Scientist: The target is the UPF0235 protein A2103_04590 from Gammaproteobacteria, and the binder is an antibody Fv.

Target sequence: MRSDNFYHWEKENLIVQVHAQPRAKRDEIAGVYDHALKVRIKAPPVDGKANDYLCRFLADQFEVPIRQVILKSGEHDRKKRFQIHAPQKLPKEISADDKQNRTR

Starting design: VH: QVQLVQSGAEVKKPGSSVKVSCRASGGTFSKSAISWVRQAPGQGLEWMGGISPFFDAAHYAQKFQGRVTITADASTSTAYMELSSLRSEDTAVYYCARGNVSIGGPVLLSVGHFAYWGQGTLVTVSS VL: AIRMTQSPSSVSASVGDRVTITCRASQSSKNKTAWYQQKPGKAPKLLIYSVSNLQSGVPSRFSGSGSGTDFTLTISSLQPEDFATYYCQQRRYNVVTFGPGTKVDIK

Backbone model:
């Protein structure tokens, strides 16, 4: 269960590693896998469209406007790093208390 | 058990300011936003703004931007709402309100449904 | 900001009646709609959250439904203690809007 620090906080910004799985049957956060948050999306694996879809899905899950979800790296890679500014909701895999315990 | 206890009623003159406190107990102060909602006599509920203790960040309804300041002190588990440049139409009961923190599921860091309410603080603005 | 309307603005009904209150939002809340009851001189009380979930301690005669922009609070069999004003609430991100309220009078 212990995450391998697939996320950290920079003040109000959540920095999170995401492993994207396109062509899924449903959109979902599928737990922690390979040092990343596994995210399944129904979108095809066409770079621009899949990334846009993923940003919209993450914006919905973290309850922020899409402009607060920024792809930081991995545009052409399944393993991506996102910045999410001031998320209003956290999925169960990400603890709010980890803001105070970043040295684990 | 979550409780929200507010400071007592106040009588103020126009042009002055009021600062209402809201002490939270029986829960984790840092996980859920605390909101301020007011109700003028015979009127509906009006959300003024709230603060996330987690982010130490306040957000305001547009109507109150520039006149209201919402703060929190985690060491005393107390939130404050200060309203400046008071007018007679600011006469109202002022409530603090707070949502639940989910256990074992998604955590809501912002305003949510208001499961817990303070007793209300009557602020009367008159010359 | 999201505008909210409620219908009716008031209703007078008998004990045992089915009462339905509707709430319409200018934009979808993505199921972040709640309902509150307020009696004179008291703080509001949460009845329903996330459209249809009954808050602990709330009688089962209260129910919520709806989706998108249209939401309904139903009291299946009105009781004398249900005299109150009812407010819907929508949350979108970190902004909250209350509806104007519906006053329920019991004859």

How does it sit?

Colleague: Every structure and binding change here is computed, not measured in the lab. HC and LC denote the binder's heavy and light chains, each numbered sequentially.

CDR-H2 rests on a patch around target W9, A86 and P87. CDR-H3 runs along the target loop from Q88 to L90, forming backbone hydrogen bonds. The LC meets target D60 and the stretch from E63 to P65.

Scientist: HC F55, in CDR-H2, packs against target W9, E12, A86 and P87. Does HC F55Y bind more tightly or more loosely?

Colleague: Neither; it is predicted to bind about as well. Tyrosine keeps most of the packing and hydrogen-bonds to the backbone of target P87, so its hydroxyl seems tolerated. The start remains our baseline, the best design so far.

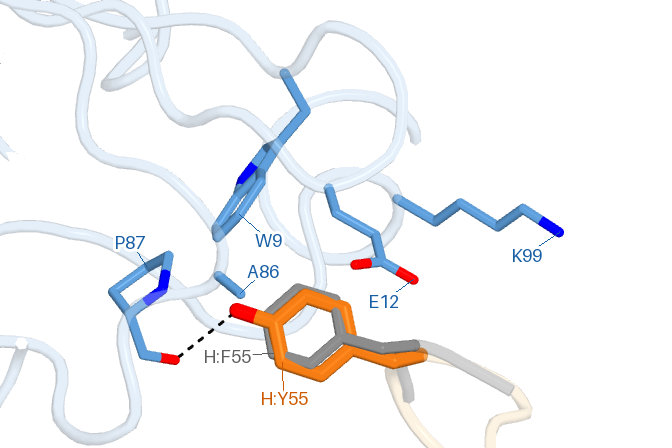
HC F55Y beside target W9, E12, A86 and P87, with the old side chain gray, the new one orange and target residues blue. The close-ups each come from a single predicted structure, whose polar contacts are dashed; the description keeps to bonds found in a majority of the models.

Scientist: HC S102, in CDR-H3, has no steady target contact. Does HC S102H make the association less stable?

Colleague: No, predicted stability is about the same, so the baseline stays. Histidine makes no steady contact either, although HC L108 now packs against target K89.

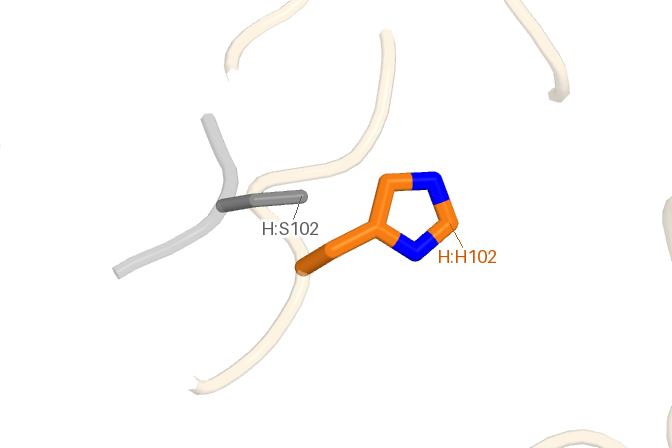
HC S102H, with no target residue near enough to draw.

Scientist: HC F54 lies against target W9 and A96, HC S110 against Q88, and LC Y93, in CDR-L3, against E63, V64 and P65. How does HC F54L + HC S110R + LC Y93M compare in affinity?

Colleague: It falls short of the baseline in the prediction, with no reliable placement on the target. Losing two aromatic faces or crowding target Q88 with arginine could each be responsible.

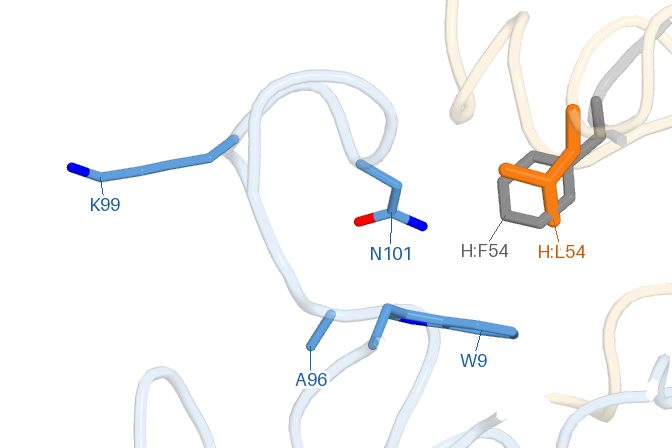
HC F54L near target W9, A96 and K99.

Scientist: HC L109, in CDR-H3, packs against target Q88 and L90 and bonds backbone to backbone with Q88. HC F55 covers the W9 patch. Is binding lost with HC F55K + HC L109T?

Colleague: Yes, predicted binding declines sharply, and the docking becomes uncertain. A charged lysine and a short, polar threonine probably replace the hydrophobic packing poorly, though their effects can't be separated.

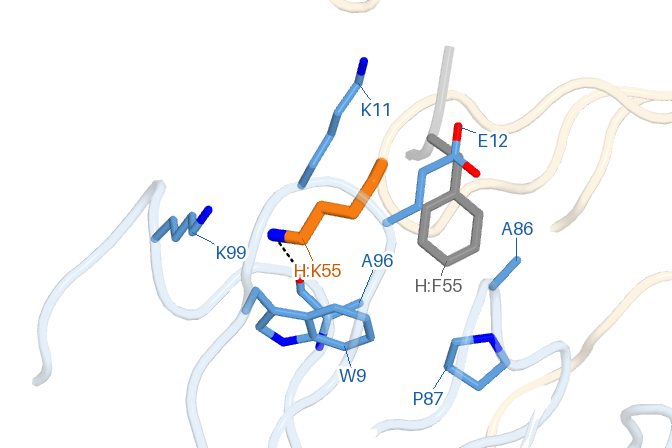
HC F55K near target W9, E12, A86 and P87.

Scientist: HC L109 and HC S110 both touch target Q88, and LC R91, in CDR-L3, forms a salt bridge with target E63. True or false: HC L109V + HC S110T + LC R91L strengthens binding.

Colleague: False; predicted binding gets far weaker, and no dependable arrangement emerges. Leucine cannot form that salt bridge, and side chains that branch close to the backbone may fit poorly along the target loop.

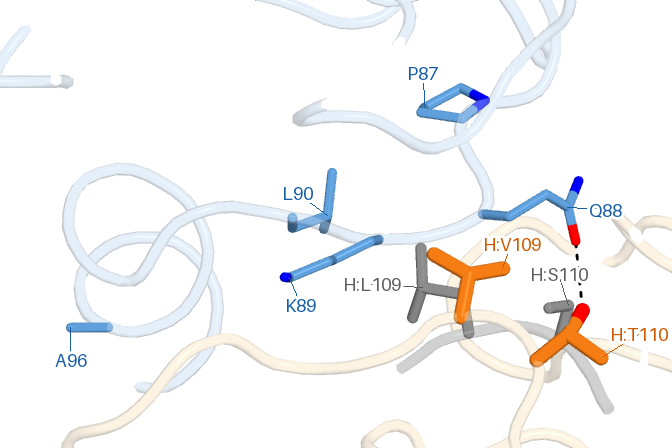
HC L109V + HC S110T near target Q88, K89 and L90.

Scientist: LC K30, in CDR-L1, forms a salt bridge with target D60, while HC F55 and HC S110 still meet the W9 patch and Q88. Is HC F55V + HC S110Y + LC K30I a tighter or looser binder?

Colleague: Looser, by the prediction, and its position is unclear. The variant gives up a ring and a charge while adding bulk beside target Q88, any of which might hurt.

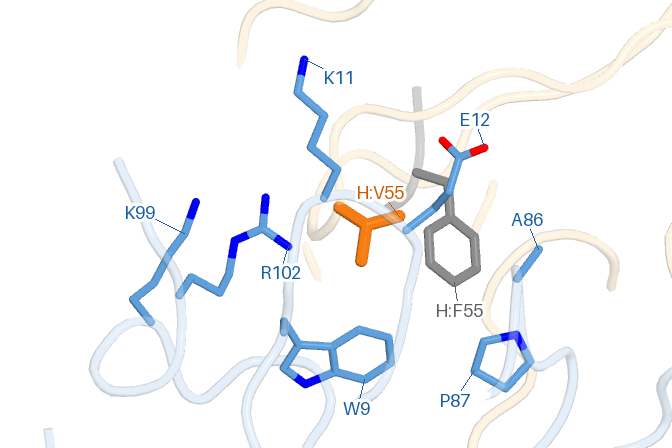
HC F55V near target W9, E12, A86 and P87.

Scientist: HC K31, in CDR-H1, forms a salt bridge with target D97. HC P106, in CDR-H3, grazes target K89, L90 and K92, and HC F55 sits as before. Does HC K31I + HC F55Y + HC P106T destabilize the association?

Colleague: No, the modelled association becomes more stable, making this the baseline. HC I31 trades the salt bridge for packing on target A96, HC Y55 bonds to the P87 backbone, and HC T106 and HC L108 pack against K89. HC F55Y alone was neutral, so the gain probably involves the other mutations, perhaps through closer packing.

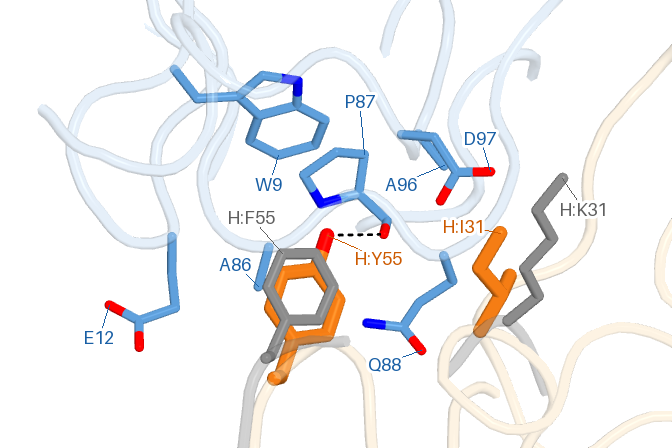
HC F55Y + HC K31I near target W9, P87, A96 and D97.

Scientist: HC Y55 now touches target E12, A86 and P87, and HC L109 still holds Q88 and L90. How does the affinity of HC Y55I + HC L109Y compare?

Colleague: It is predicted to fall far short of the baseline, without a trustworthy pose. Isoleucine lacks both ring and hydroxyl, while tyrosine may be too large for leucine's place.

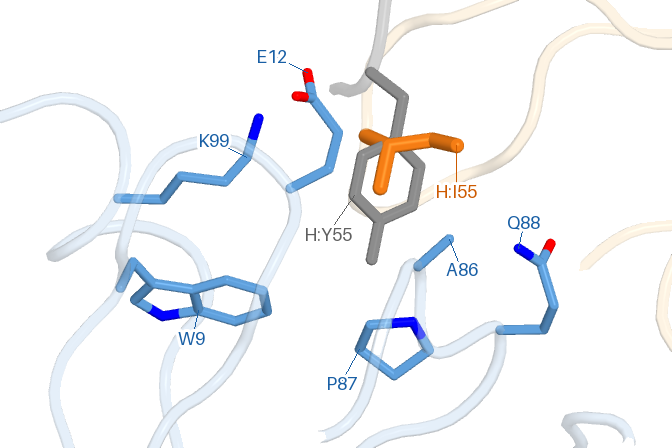
HC Y55I near target E12, A86 and P87.

Scientist: Take that leucine on target Q88 and L90 by itself. Is binding lost with HC L109W?

Colleague: Yes, computed binding declines. Tryptophan keeps its contacts with target Q88 but loses L90, and the pose shifts. HC T106 takes over the L90 backbone bond from HC V107. HC L108 packs on target W9 and bonds to Q88, while the packing on K89 disappears. The bulky ring apparently pushes CDR-H3 out of register.

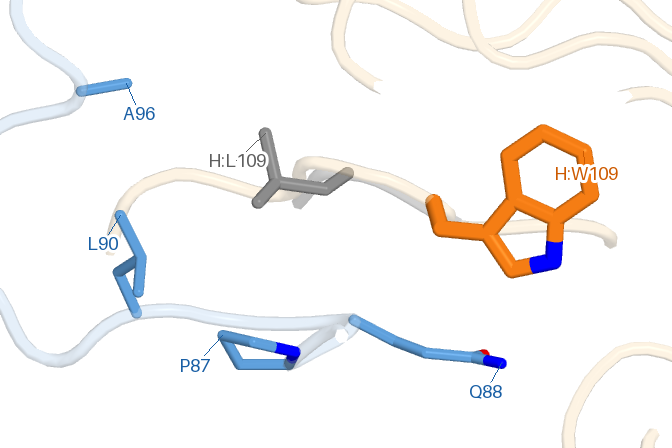
HC L109W near target P87, Q88 and L90.

Scientist: Starting from the same leucine and contacts, true or false: HC L109M strengthens binding.

Colleague: False; predicted binding is essentially unchanged, so leucine stays. Methionine preserves the backbone bond and the packing on target Q88 and L90, probably because it is hydrophobic, flexible and similar in size.

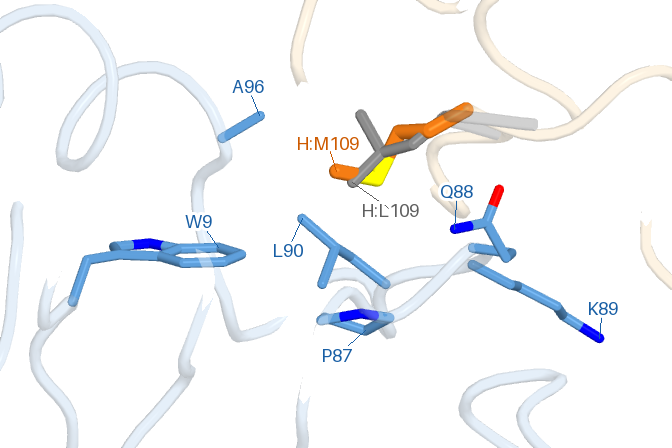
HC L109M near target Q88, K89 and L90.

Scientist: In this baseline, HC S110 packs on target Q88 and shares a backbone hydrogen bond with it, while HC S102 has no steady partner. Does HC S102H + HC S110G bind more tightly or more loosely?

Colleague: More tightly in the prediction, and both mutations carry forward. Glycine keeps the backbone bond, LC N94 gains a hydrogen bond to target Q88, and HC L108 leaves K89. Histidine still makes no steady contact. Removing the serine side chain may give Q88 room, but HC S110G never appears alone, so the credit is uncertain.

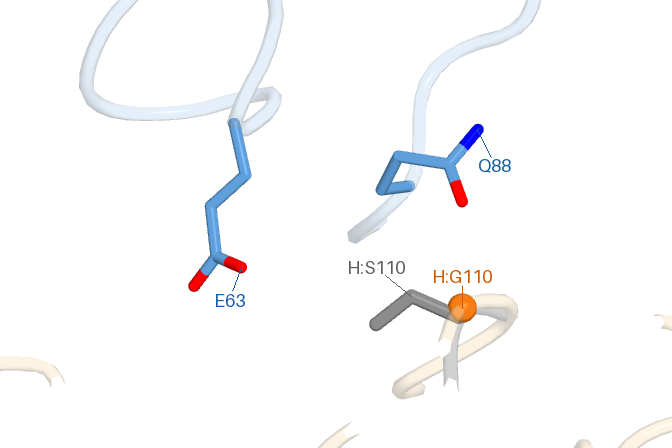
HC S110G near target E63 and Q88.

Scientist: HC P53, in CDR-H2, has no consistent contact with the target. Does HC P53V make the association less stable?

Colleague: No, it is predicted to become more stable, and this is the new baseline. Valine has no consistent contact either, so contacts don't explain the gain. Releasing proline's backbone constraint might help the neighboring aromatics settle.

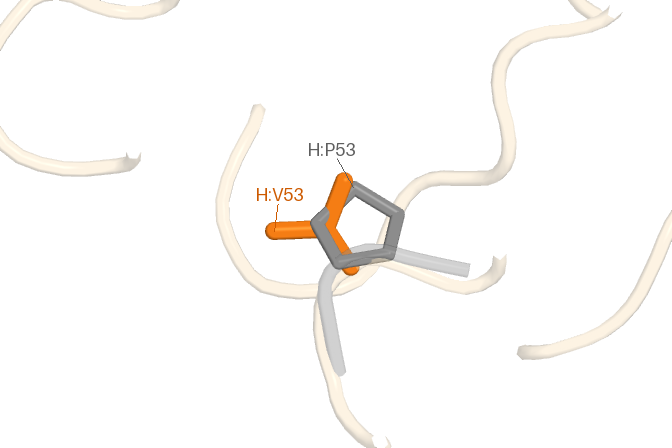
HC P53V, with no target residue within drawing range.

Scientist: HC I31 now only brushes target A96, HC G105 in CDR-H3 skims K92, and HC L109 holds Q88 and L90. How does HC I31L + HC G105E + HC L109E compare in affinity?

Colleague: Its predicted affinity falls far below the baseline's. HC L31 still brushes A96, and salt bridges form from HC E105 to target K89 and from LC K30 to D60. But HC E109 hardly reaches Q88, the backbone bonds to Q88 and L90 vanish, and LC K32 leaves target E63. The charge pairs apparently cannot make up for disrupted loop pairing, plausibly caused by glutamate in a hydrophobic position.

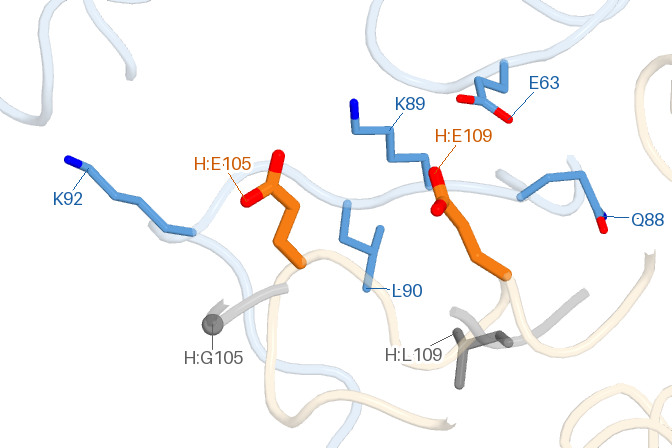
HC L109E + HC G105E near target Q88, K89, L90 and K92, with the old binder laid onto the new pose.

Scientist: HC Y55 bonds to the backbone of target P87, HC L109 packs on Q88 and L90, and LC Y93 covers E63 through P65. Is binding lost with HC Y55F + HC L109Q + LC Y93F?

Colleague: Yes, predicted binding drops steeply, and the placement is unresolved. Phenylalanine and tyrosine were comparable at HC 55 earlier, which casts more suspicion on the polar glutamine or the missing LC hydroxyl.

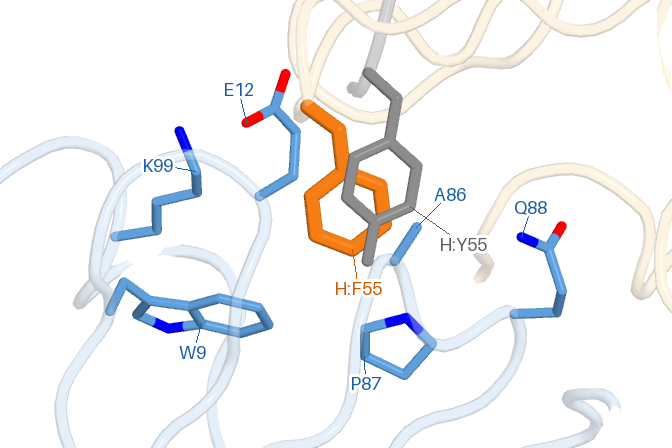
HC Y55F near target E12, A86 and P87.

Scientist: HC F54 currently packs against target W9, A96, K99 and Q100. HC Y55 keeps its P87 bond, and HC G105 skims K92. True or false: HC F54Q + HC Y55F + HC G105D strengthens binding.

Colleague: False; modelled binding gets much weaker. HC Q54 retains only target A96, adding a hydrogen bond to its backbone. HC F55 packs on W9, E12 and A86 but loses P87. HC D105 packs and pairs backbones with K92, while LC N94 loses its Q88 bond. Giving up the broad ring at HC 54 is a plausible cause, though not an isolated one.

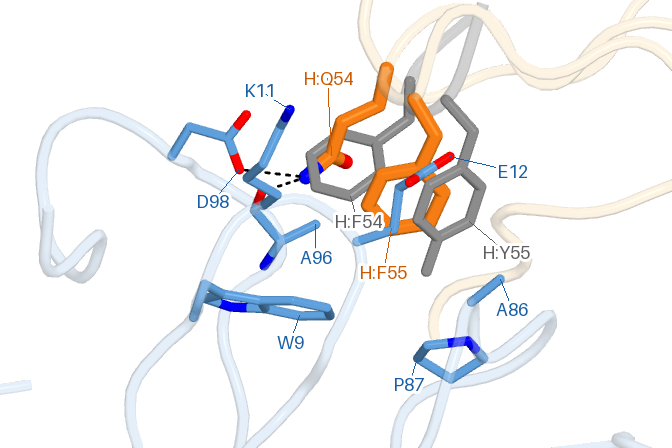
HC Y55F + HC F54Q near target W9, E12, P87 and A96.

Scientist: HC V111, in CDR-H3, has no steady target contact. Does HC V111L tighten or loosen binding?

Colleague: Neither; it is expected to bind about as well, so valine stays. Leucine just reaches target Q88, and LC N94 loses its bond there, with little apparent net effect.

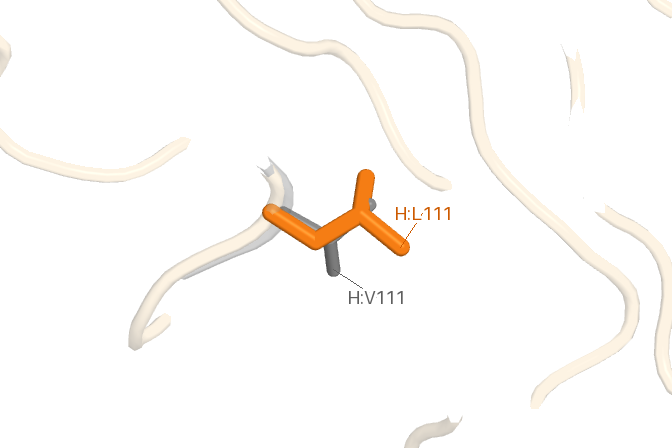
HC V111L, shown without target residues because none is close enough.

Scientist: HC S52, in CDR-H2, also lacks a steady target contact. Does HC S52V make the association less stable?

Colleague: No, the computed association becomes more stable, and the mutation is kept. Valine only grazes target Q88, and LC Y93 loses its packing on E63, so contacts explain little. Valine may help support the loop's shape.

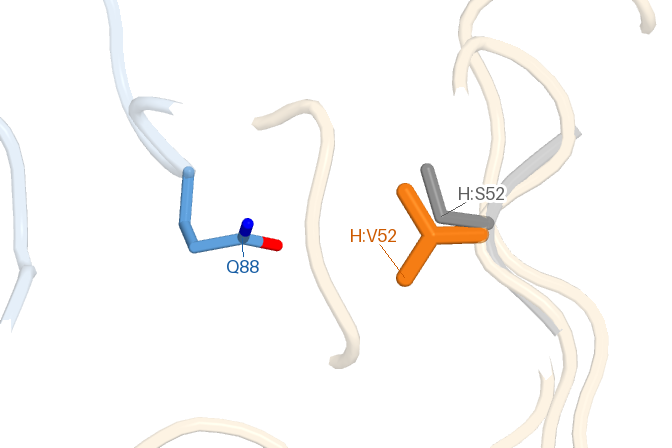
HC S52V near target Q88.

Scientist: Which design is best overall?

Colleague: That last variant, carrying HC K31I + HC S52V + HC P53V + HC F55Y + HC S102H + HC P106T + HC S110G. It is predicted to bind far better than the start, with a confidently modelled interface.

Final design: VH: QVQLVQSGAEVKKPGSSVKVSCRASGGTFSISAISWVRQAPGQGLEWMGGIVVFYDAAHYAQKFQGRVTITADASTSTAYMELSSLRSEDTAVYYCARGNVHIGGTVLLGVGHFAYWGQGTLVTVSS VL: AIRMTQSPSSVSASVGDRVTITCRASQSSKNKTAWYQQKPGKAPKLLIYSVSNLQSGVPSRFSGSGSGTDFTLTISSLQPEDFATYYCQQRRYNVVTFGPGTKVDIK

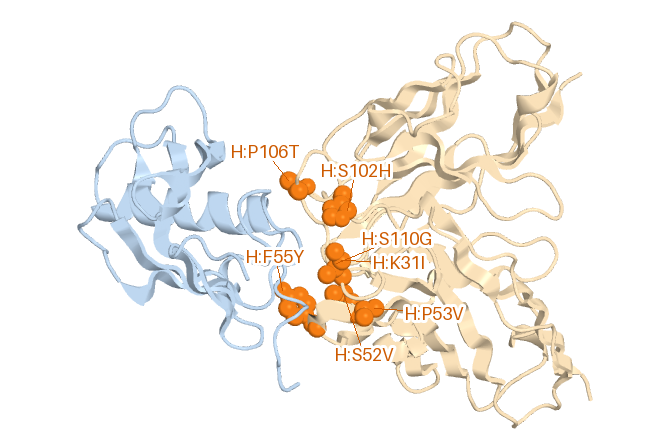
The whole final complex, with the target pale blue, the binder pale orange and side chains that differ from the start as orange spheres.

Scientist: What does this target want from a binder?

Colleague: The predictions favor backbone pairing with its loop, HC V107 to target L90, and HC L109 and HC G110 to target Q88. HC 109 suits a medium-sized hydrophobic side chain, leucine or methionine. Glycine fits at HC 110, with LC N94 also bonding to Q88.

They favor aromatics in CDR-H2, with HC F54 on target W9, A96 and R102, and tyrosine or phenylalanine at HC 55 against E12, A86 and P87. Valines at HC 52 and 53 each help, perhaps indirectly. On the LC, the best design keeps R91 paired with target E63 and Y93 against target V64 and P65.

They disfavor tryptophan at HC 109. On evidence from combined mutations only, they also argue against short, polar or charged residues or tyrosine there, against nonaromatic residues at HC 54 and 55, and against enlarging HC 110. Avoid trading the loop's backbone bonds and hydrophobic packing for extra salt bridges.